# Fitting a minibinder to a charged face of a Brevundimonas DUF6883 protein

The site on this DUF6883 domain-containing protein from Brevundimonas posed a mixed chemical problem. Lysines and arginines surround aromatic and aliphatic side chains, so a partner must cover greasy surface while accommodating nearby charge.

Target: MKLPGGDQAIIPPGKLELYCLNPVHGRGGDKARVFASALGVTLANAAVLRSALQRGATGENARLLGSDQFGDHYRIDFVLNHAGRSRMVRSGWTIRQPDGPPYLTTAFVLPFDHG

Starting 94-residue minibinder: GLTVKEKALKVAKKFLSNINPEDRDELEDLHFMLYSIEPEELGSLKVKVAKDKDGNDVYRFTLVFAKDGRRETYDVPKDAVDLPEDFVKDMIIN

Here is the predicted structure of the unmutated complex.
Amino acid sequence: MKLPGGDQAIIPPGKLELYCLNPVHGRGGDKARVFASALGVTLANAAVLRSALQRGATGENARLLGSDQFGDHYRIDFVLNHAGRSRMVRSGWTIRQPDGPPYLTTAFVLPFDHG
Amino acid sequence: GLTVKEKALKVAKKFLSNINPEDRDELEDLHFMLYSIEPEELGSLKVKVAKDKDGNDVYRFTLVFAKDGRRETYDVPKDAVDLPEDFVKDMIIN
């Protein structure tokens, strides 16, 4: 399905640079290391991931996971091709209130499937 | 009973209700991970009491993916949410 309001999707300031791609963040650093090793995506080329996430948010691969007091939660898995490598990325989006834009919660490289 | 995943999601929701905004990225990540992971993707999910690098008590969640054993860990300040001891004990698995 399409992500409601996906063309107006928001990546919160610092979500990528201070968490998802920050190699010195205590827990976010694990994500950053995998982005670097699997795809060559780092802080130095964060725009690669930012553009891919915005494109994914306008696509048709969204899945509603459920709703709670924090809003409606969506999953978008998409293929990211970079530096001759290709990996599935899982991204999380939350629509916090009716008719509001979706906000990125996290993004990470999924485990590689050899089968 | 609730499954380990369901218990962990309840914990994550409770933390998001009670945590400072400054810690939000890690908690949103845990909350989303627990909502989004498929049963066949989950190898294990464990929680334990641990100390962070500054000596503060934390609940340390460790999620291991089934396909390749990759590990994701999430520290939640213990004083932010008071979890029942039997809940934590039930999540320690072999």

All structures and effects on binding were computed predictions, with nothing measured. Each mutant was made from, and compared with, the best design so far, called the working design.

## K13S/F65L

Following K13S/F65L, the complex was predicted to be about equally stable. In the binder's first helix, Lys13 had paired with target Asp68 and lain against target Phe70, whereas serine only grazed that loop. In the binder's second strand, Leu65 preserved phenylalanine's contact with target Pro111. Neither mutation was kept.

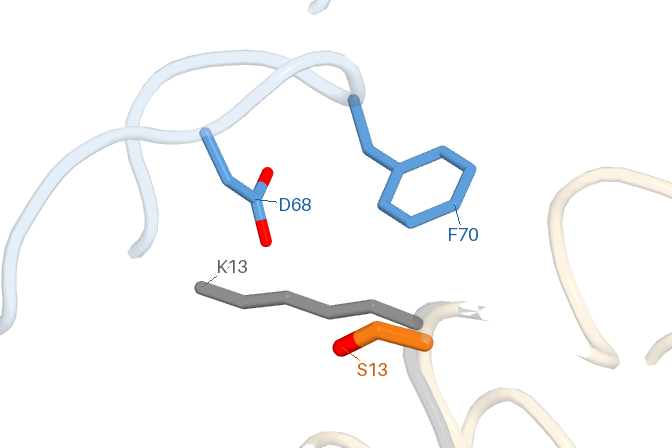
K13S near target Asp68 and Phe70, with the old side chain gray, the new one orange and target residues blue. Only one of the repeated predictions is pictured each time, with dashes for its possible hydrogen bonds; the text follows the consensus of the predictions, so the two can differ.

## F32V

With F32V applied, predicted binding stayed roughly flat. Phe32, in the binder's second helix, had spread across target Leu65, Arg75, Arg90, Ser91, Gly92, Thr106 and Phe108. The smaller valine reached only Gly92, Thr105 and Thr106. The contacts did not explain why this cost so little, and phenylalanine stayed.

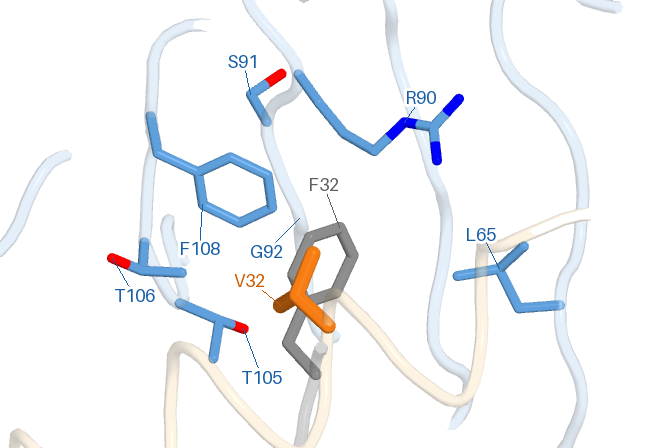
F32V with target Leu65, Arg90, Ser91, Gly92, Thr105, Thr106 and Phe108.

## E41Q/Y74Q

Relative to the working design, E41Q/Y74Q weakened the modelled association. Binder loop residue Glu41 had formed a salt bridge with target Arg90, while neutral glutamine found no lasting partner. Position 74, in the binder's third strand, hardly met the target either way. Lost charge pairing was a plausible but unisolated cause, and both mutations were dropped.

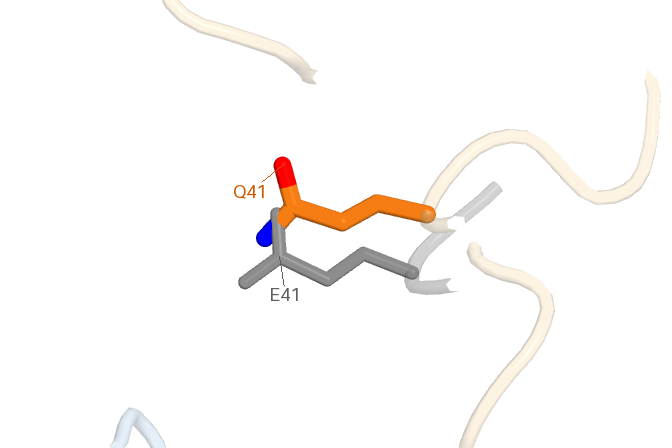
E41Q, with the old binder overlaid on the new pose and no target residue near enough to draw.

## D29V

Put simply, D29V was expected to leave the binder sticking about as before. In its second helix, Asp29 had hydrogen-bonded to target Tyr19 and Thr106 and paired with target Lys31. Valine retained only the packing against Tyr19 and Thr106, while binder Tyr74 gained a hydrogen bond to Lys31, possibly compensating. Aspartate remained.

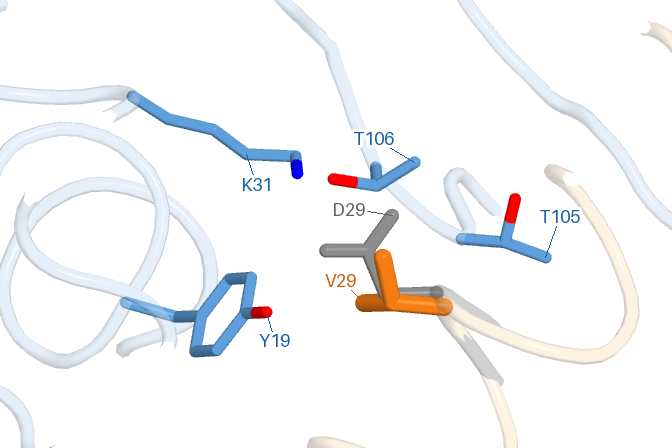
D29V with target Tyr19, Lys31, Thr105 and Thr106.

## K13R

Once K13R was made, predicted recognition of the target improved. Arginine preserved the positive charge, yet in this model it held none of lysine's contacts with target Asp68 and Phe70. Elsewhere, binder Phe65 gained contact with target Phe108 and binder Tyr35 left target Gly66. These shifts offered no clear explanation, but K13R entered the working design.

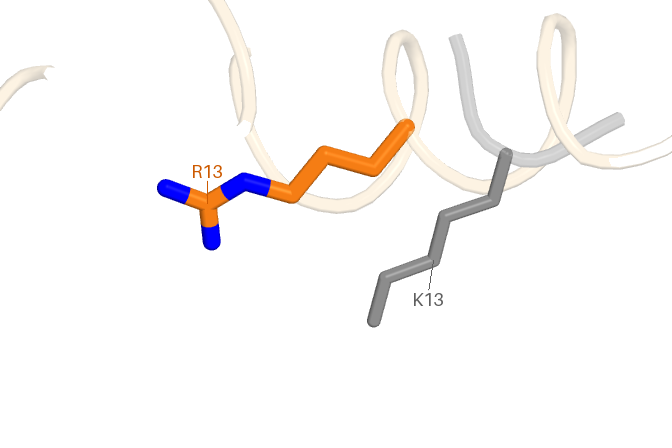
K13R, with the old binder overlaid on the new pose and no target residue within drawing range.

## E28K/E41Y

Following E28K/E41Y, the predicted complex was far less stable. Glu28, in the binder's second helix, had paired with target Lys15 and touched target Thr105, while binder Glu41 had paired with target Arg90. Both acids were now gone, and the mutant could not be placed reliably, so its contacts were unknown. It was discarded.

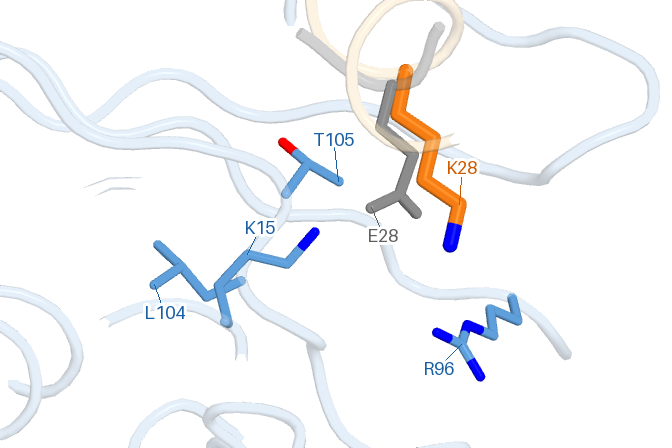
E28K with target Lys15, Arg96, Leu104 and Thr105.

## D29E/R60N

Applying D29E/R60N left computed binding essentially level. The longer Glu29 reproduced aspartate's interactions with target Tyr19, Thr106 and Lys31. Asn60, in the binder's second strand, removed a positive charge near target Arg27, but that arginine also lost its salt bridges to binder Glu26 and Asp75, perhaps offsetting the relief. Neither mutation was retained.

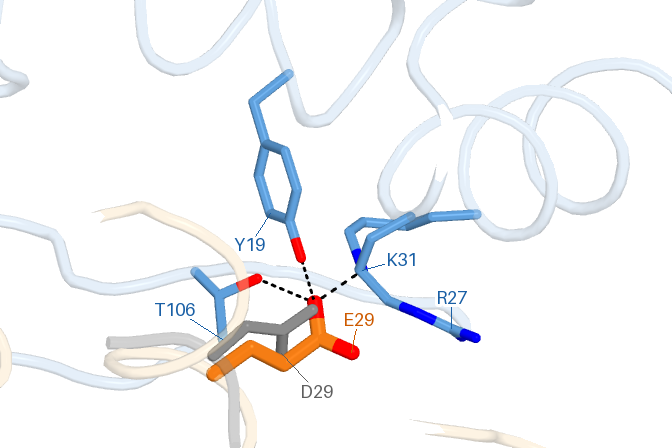
D29E with target Tyr19, Arg27, Lys31 and Thr106.

## E28D/R60Q

Against the working design, E28D/R60Q did not appreciably alter the predicted association. The binder's shorter Asp28 still reached target Lys15 and Thr105, and its Gln60 merely brushed target Arg27. Removing the like charge at position 60 had again brought no evident benefit, and the pair was set aside.

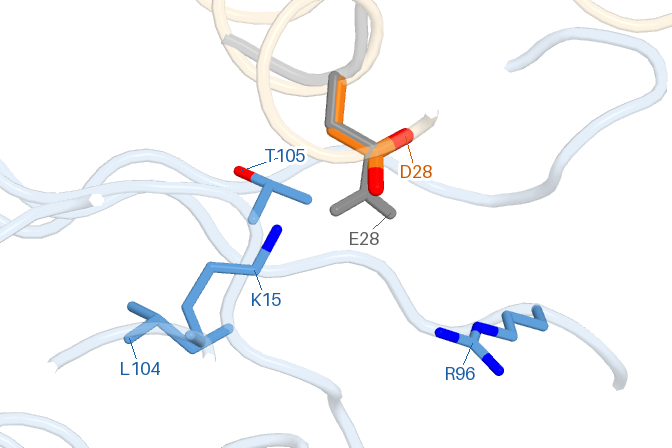
E28D with target Lys15, Arg96, Leu104 and Thr105.

## F65V

In short, F65V left the binder's predicted grip much the same. Its Phe65 had rested on target Phe108 and Pro111, and valine held neither. Binder Tyr35 gained a hydrogen bond to target Asp68, while binder Ser36 let go of target Arg75. The ring appeared dispensable, though it stayed in the working design.

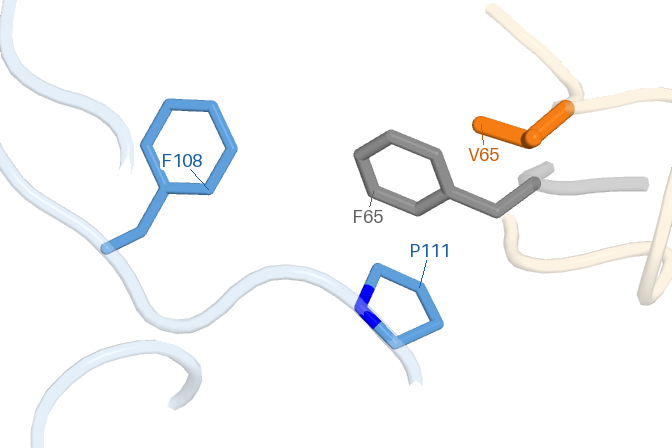
F65V with target Phe108 and Pro111.

## E28K

When E28K was made alone, modelled recognition continued about unaltered. Binder Lys28 gave up the salt bridge to target Lys15 and sat near the like charges of both Lys15 and Arg96. This tolerance suggested that the earlier E28K/E41Y loss arose from E41Y or from the combination. Glutamate was retained.

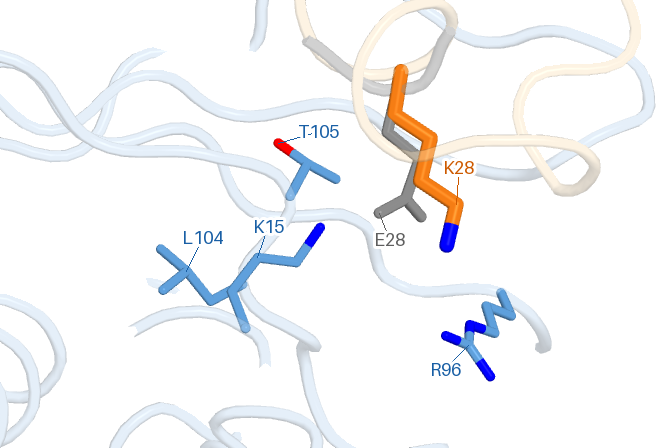
E28K on its own, with target Lys15, Arg96, Leu104 and Thr105.

## E26M/E72H

Following E26M/E72H, the complex was predicted to be more stable. In the binder's second helix, Met26 lost glutamate's salt bridge to target Arg27 but packed against both Arg27 and Tyr19. In its third strand, His72 replaced a salt bridge to target Lys31 with a hydrogen bond and met target Phe108. Binder Arg13 also lay against target Asp68.

Added packing against aromatic rings may have outweighed the lost charge pairs, though neither mutation could be credited alone. Both were carried forward.

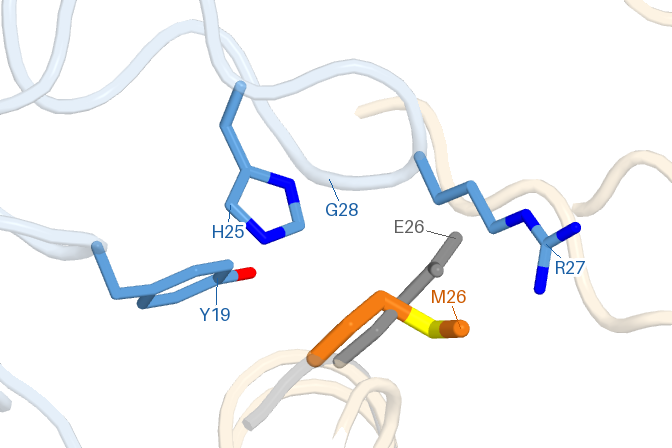
E26M with target Tyr19, His25, Arg27 and Gly28.

## E28V/E38F

With E28V/E38F applied, predicted binding fell steeply. Binder Glu28 had paired with target Lys15, and Glu38, in the loop after the binder's second helix, with target Arg63 and Arg75. No dependable pose emerged with hydrophobic replacements. Since position 28 had tolerated lysine, suspicion fell on Glu38's loss or the combination, although valine was never tested alone. The working design stood.

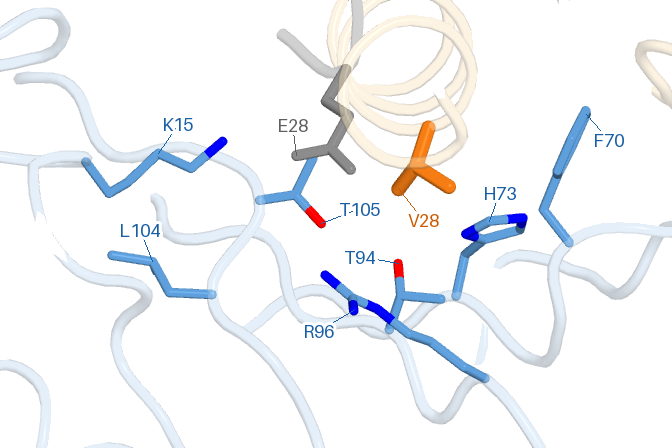
E28V with target Lys15, Phe70, His73, Thr94, Arg96, Leu104 and Thr105.

## S17A/M26D

Relative to the working design, S17A/M26D barely altered the computed association. Ala17, in the binder's first helix, lacked serine's hydroxyl but still hydrogen-bonded to target Gln69 through backbone. Binder Asp26 touched target Arg27 and lost Tyr19, which cast doubt on methionine's importance to the earlier gain. Neither mutation was adopted.

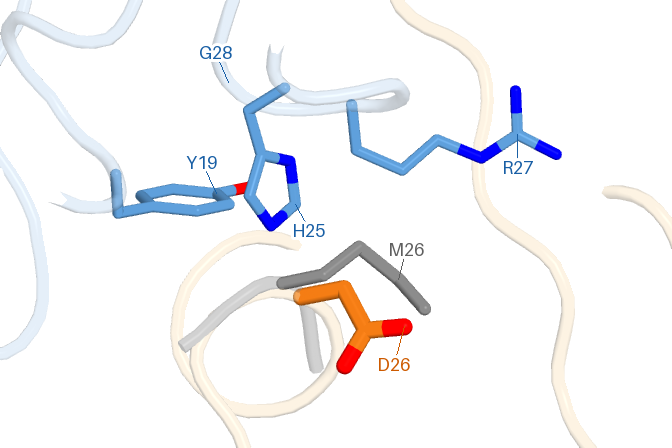
M26D with target Tyr19, His25, Arg27 and Gly28.

## R13I/Y35W

Put simply, R13I/Y35W was predicted to stick about as tightly as the working design. Binder Arg13 had by now formed a salt bridge with target Asp68, which isoleucine exchanged for packing along Asp68, Gln69 and Phe70. In the binder's second helix, Trp35 kept tyrosine's contacts with target Leu65, Gly66 and His73, added Ser67 and hydrogen-bonded to Asp68. Broader coverage yielded no net gain, and both were dropped.

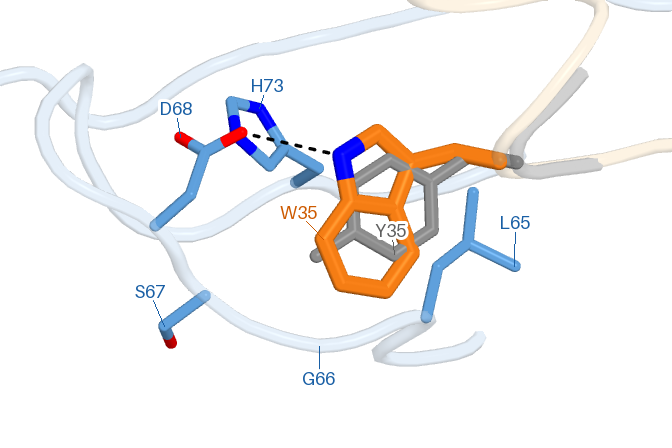
Y35W with target Leu65, Gly66, Ser67, Asp68 and His73.

## M33W

After M33W, recognition was expected to continue largely unchanged. Met33, in the binder's second helix, had leaned on target Phe108, but tryptophan made no persistent contact. The pose shifted and binder Asp29 lost its hydrogen bond to target Thr106, suggesting that the bulky ring was accommodated by rearrangement. Methionine stayed.

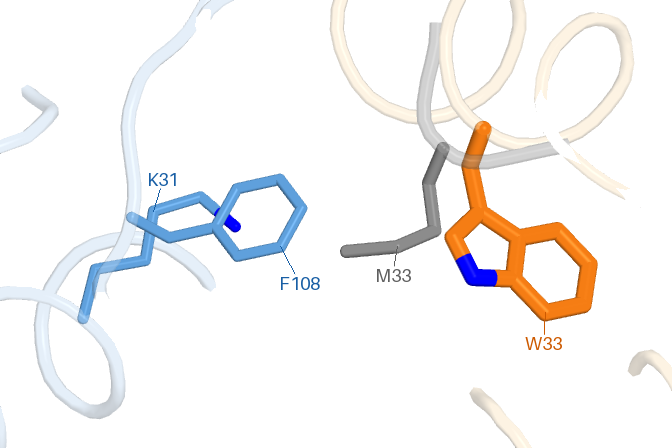
M33W with target Lys31 and Phe108.

## I19A/Y35Q

Following I19A/Y35Q, the modelled complex was more stable. Binder loop position 19 had no sustained target contact before or after. Binder Gln35 retained tyrosine's packing against target Leu65 and His73 but lost Gly66. A slimmer polar side chain may have suited this spot, or alanine may have acted through the binder's loop, but the contacts did not settle it. Both mutations were kept.

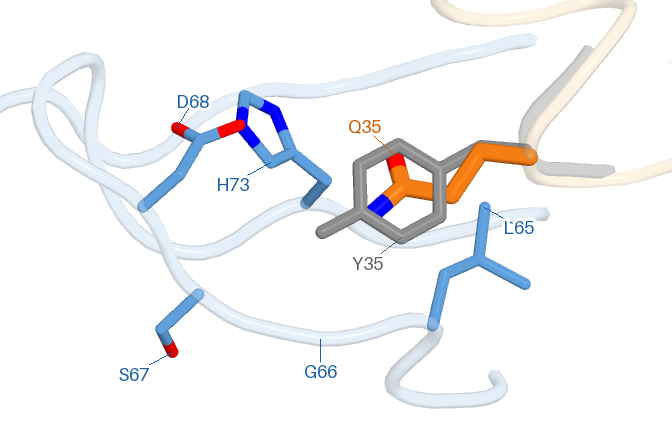
Y35Q with target Leu65, Gly66, Ser67, Asp68 and His73.

## What the target wants from a binder

The best design combined K13R, I19A, E26M, Y35Q and E72H. It was predicted to bind far better than the starting design, with a confidently modelled interface.

Final sequence: GLTVKEKALKVARKFLSNANPEDRDMLEDLHFMLQSIEPEELGSLKVKVAKDKDGNDVYRFTLVFAKDGRRHTYDVPKDAVDLPEDFVKDMIIN

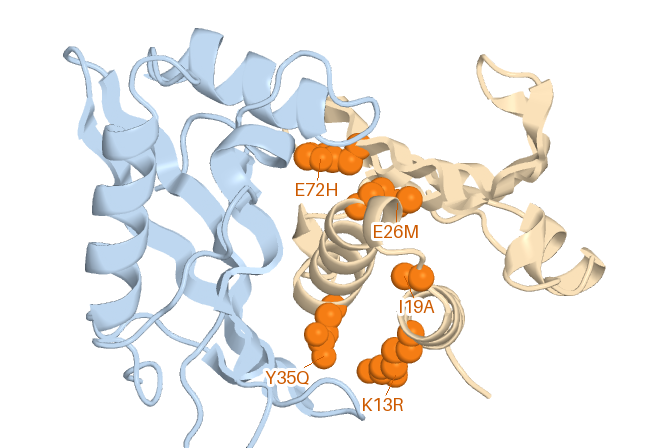
The final complex, with the target pale blue, the binder pale orange and side chains differing from the start as orange spheres.

The predictions favored an interface carried by the binder's second helix and the loop after it. Phe32 covered the target's strands, Met33 met target Phe108, and Asp25, Glu28 and Asp29 faced target Lys15, Tyr19 and Lys31. Single mutations at binder positions 28, 29, 32 and 33 were nevertheless tolerated, so extensive contact did not make a residue essential.

The strongest case was for keeping acids at binder positions 38 and 41, opposite target Arg63, Arg75 and Arg90. Every mutant that removed one was predicted to bind worse, although each carried a second mutation.

Around this core, the predictions favored arginine at binder position 13, Met26 together with His72 near the target's aromatic rings, and Gln35 together with Ala19. Larger rings at positions 33 and 35 brought no evident benefit. The main thing to avoid was replacing the loop's acids with aromatic residues while also removing the acid at position 28.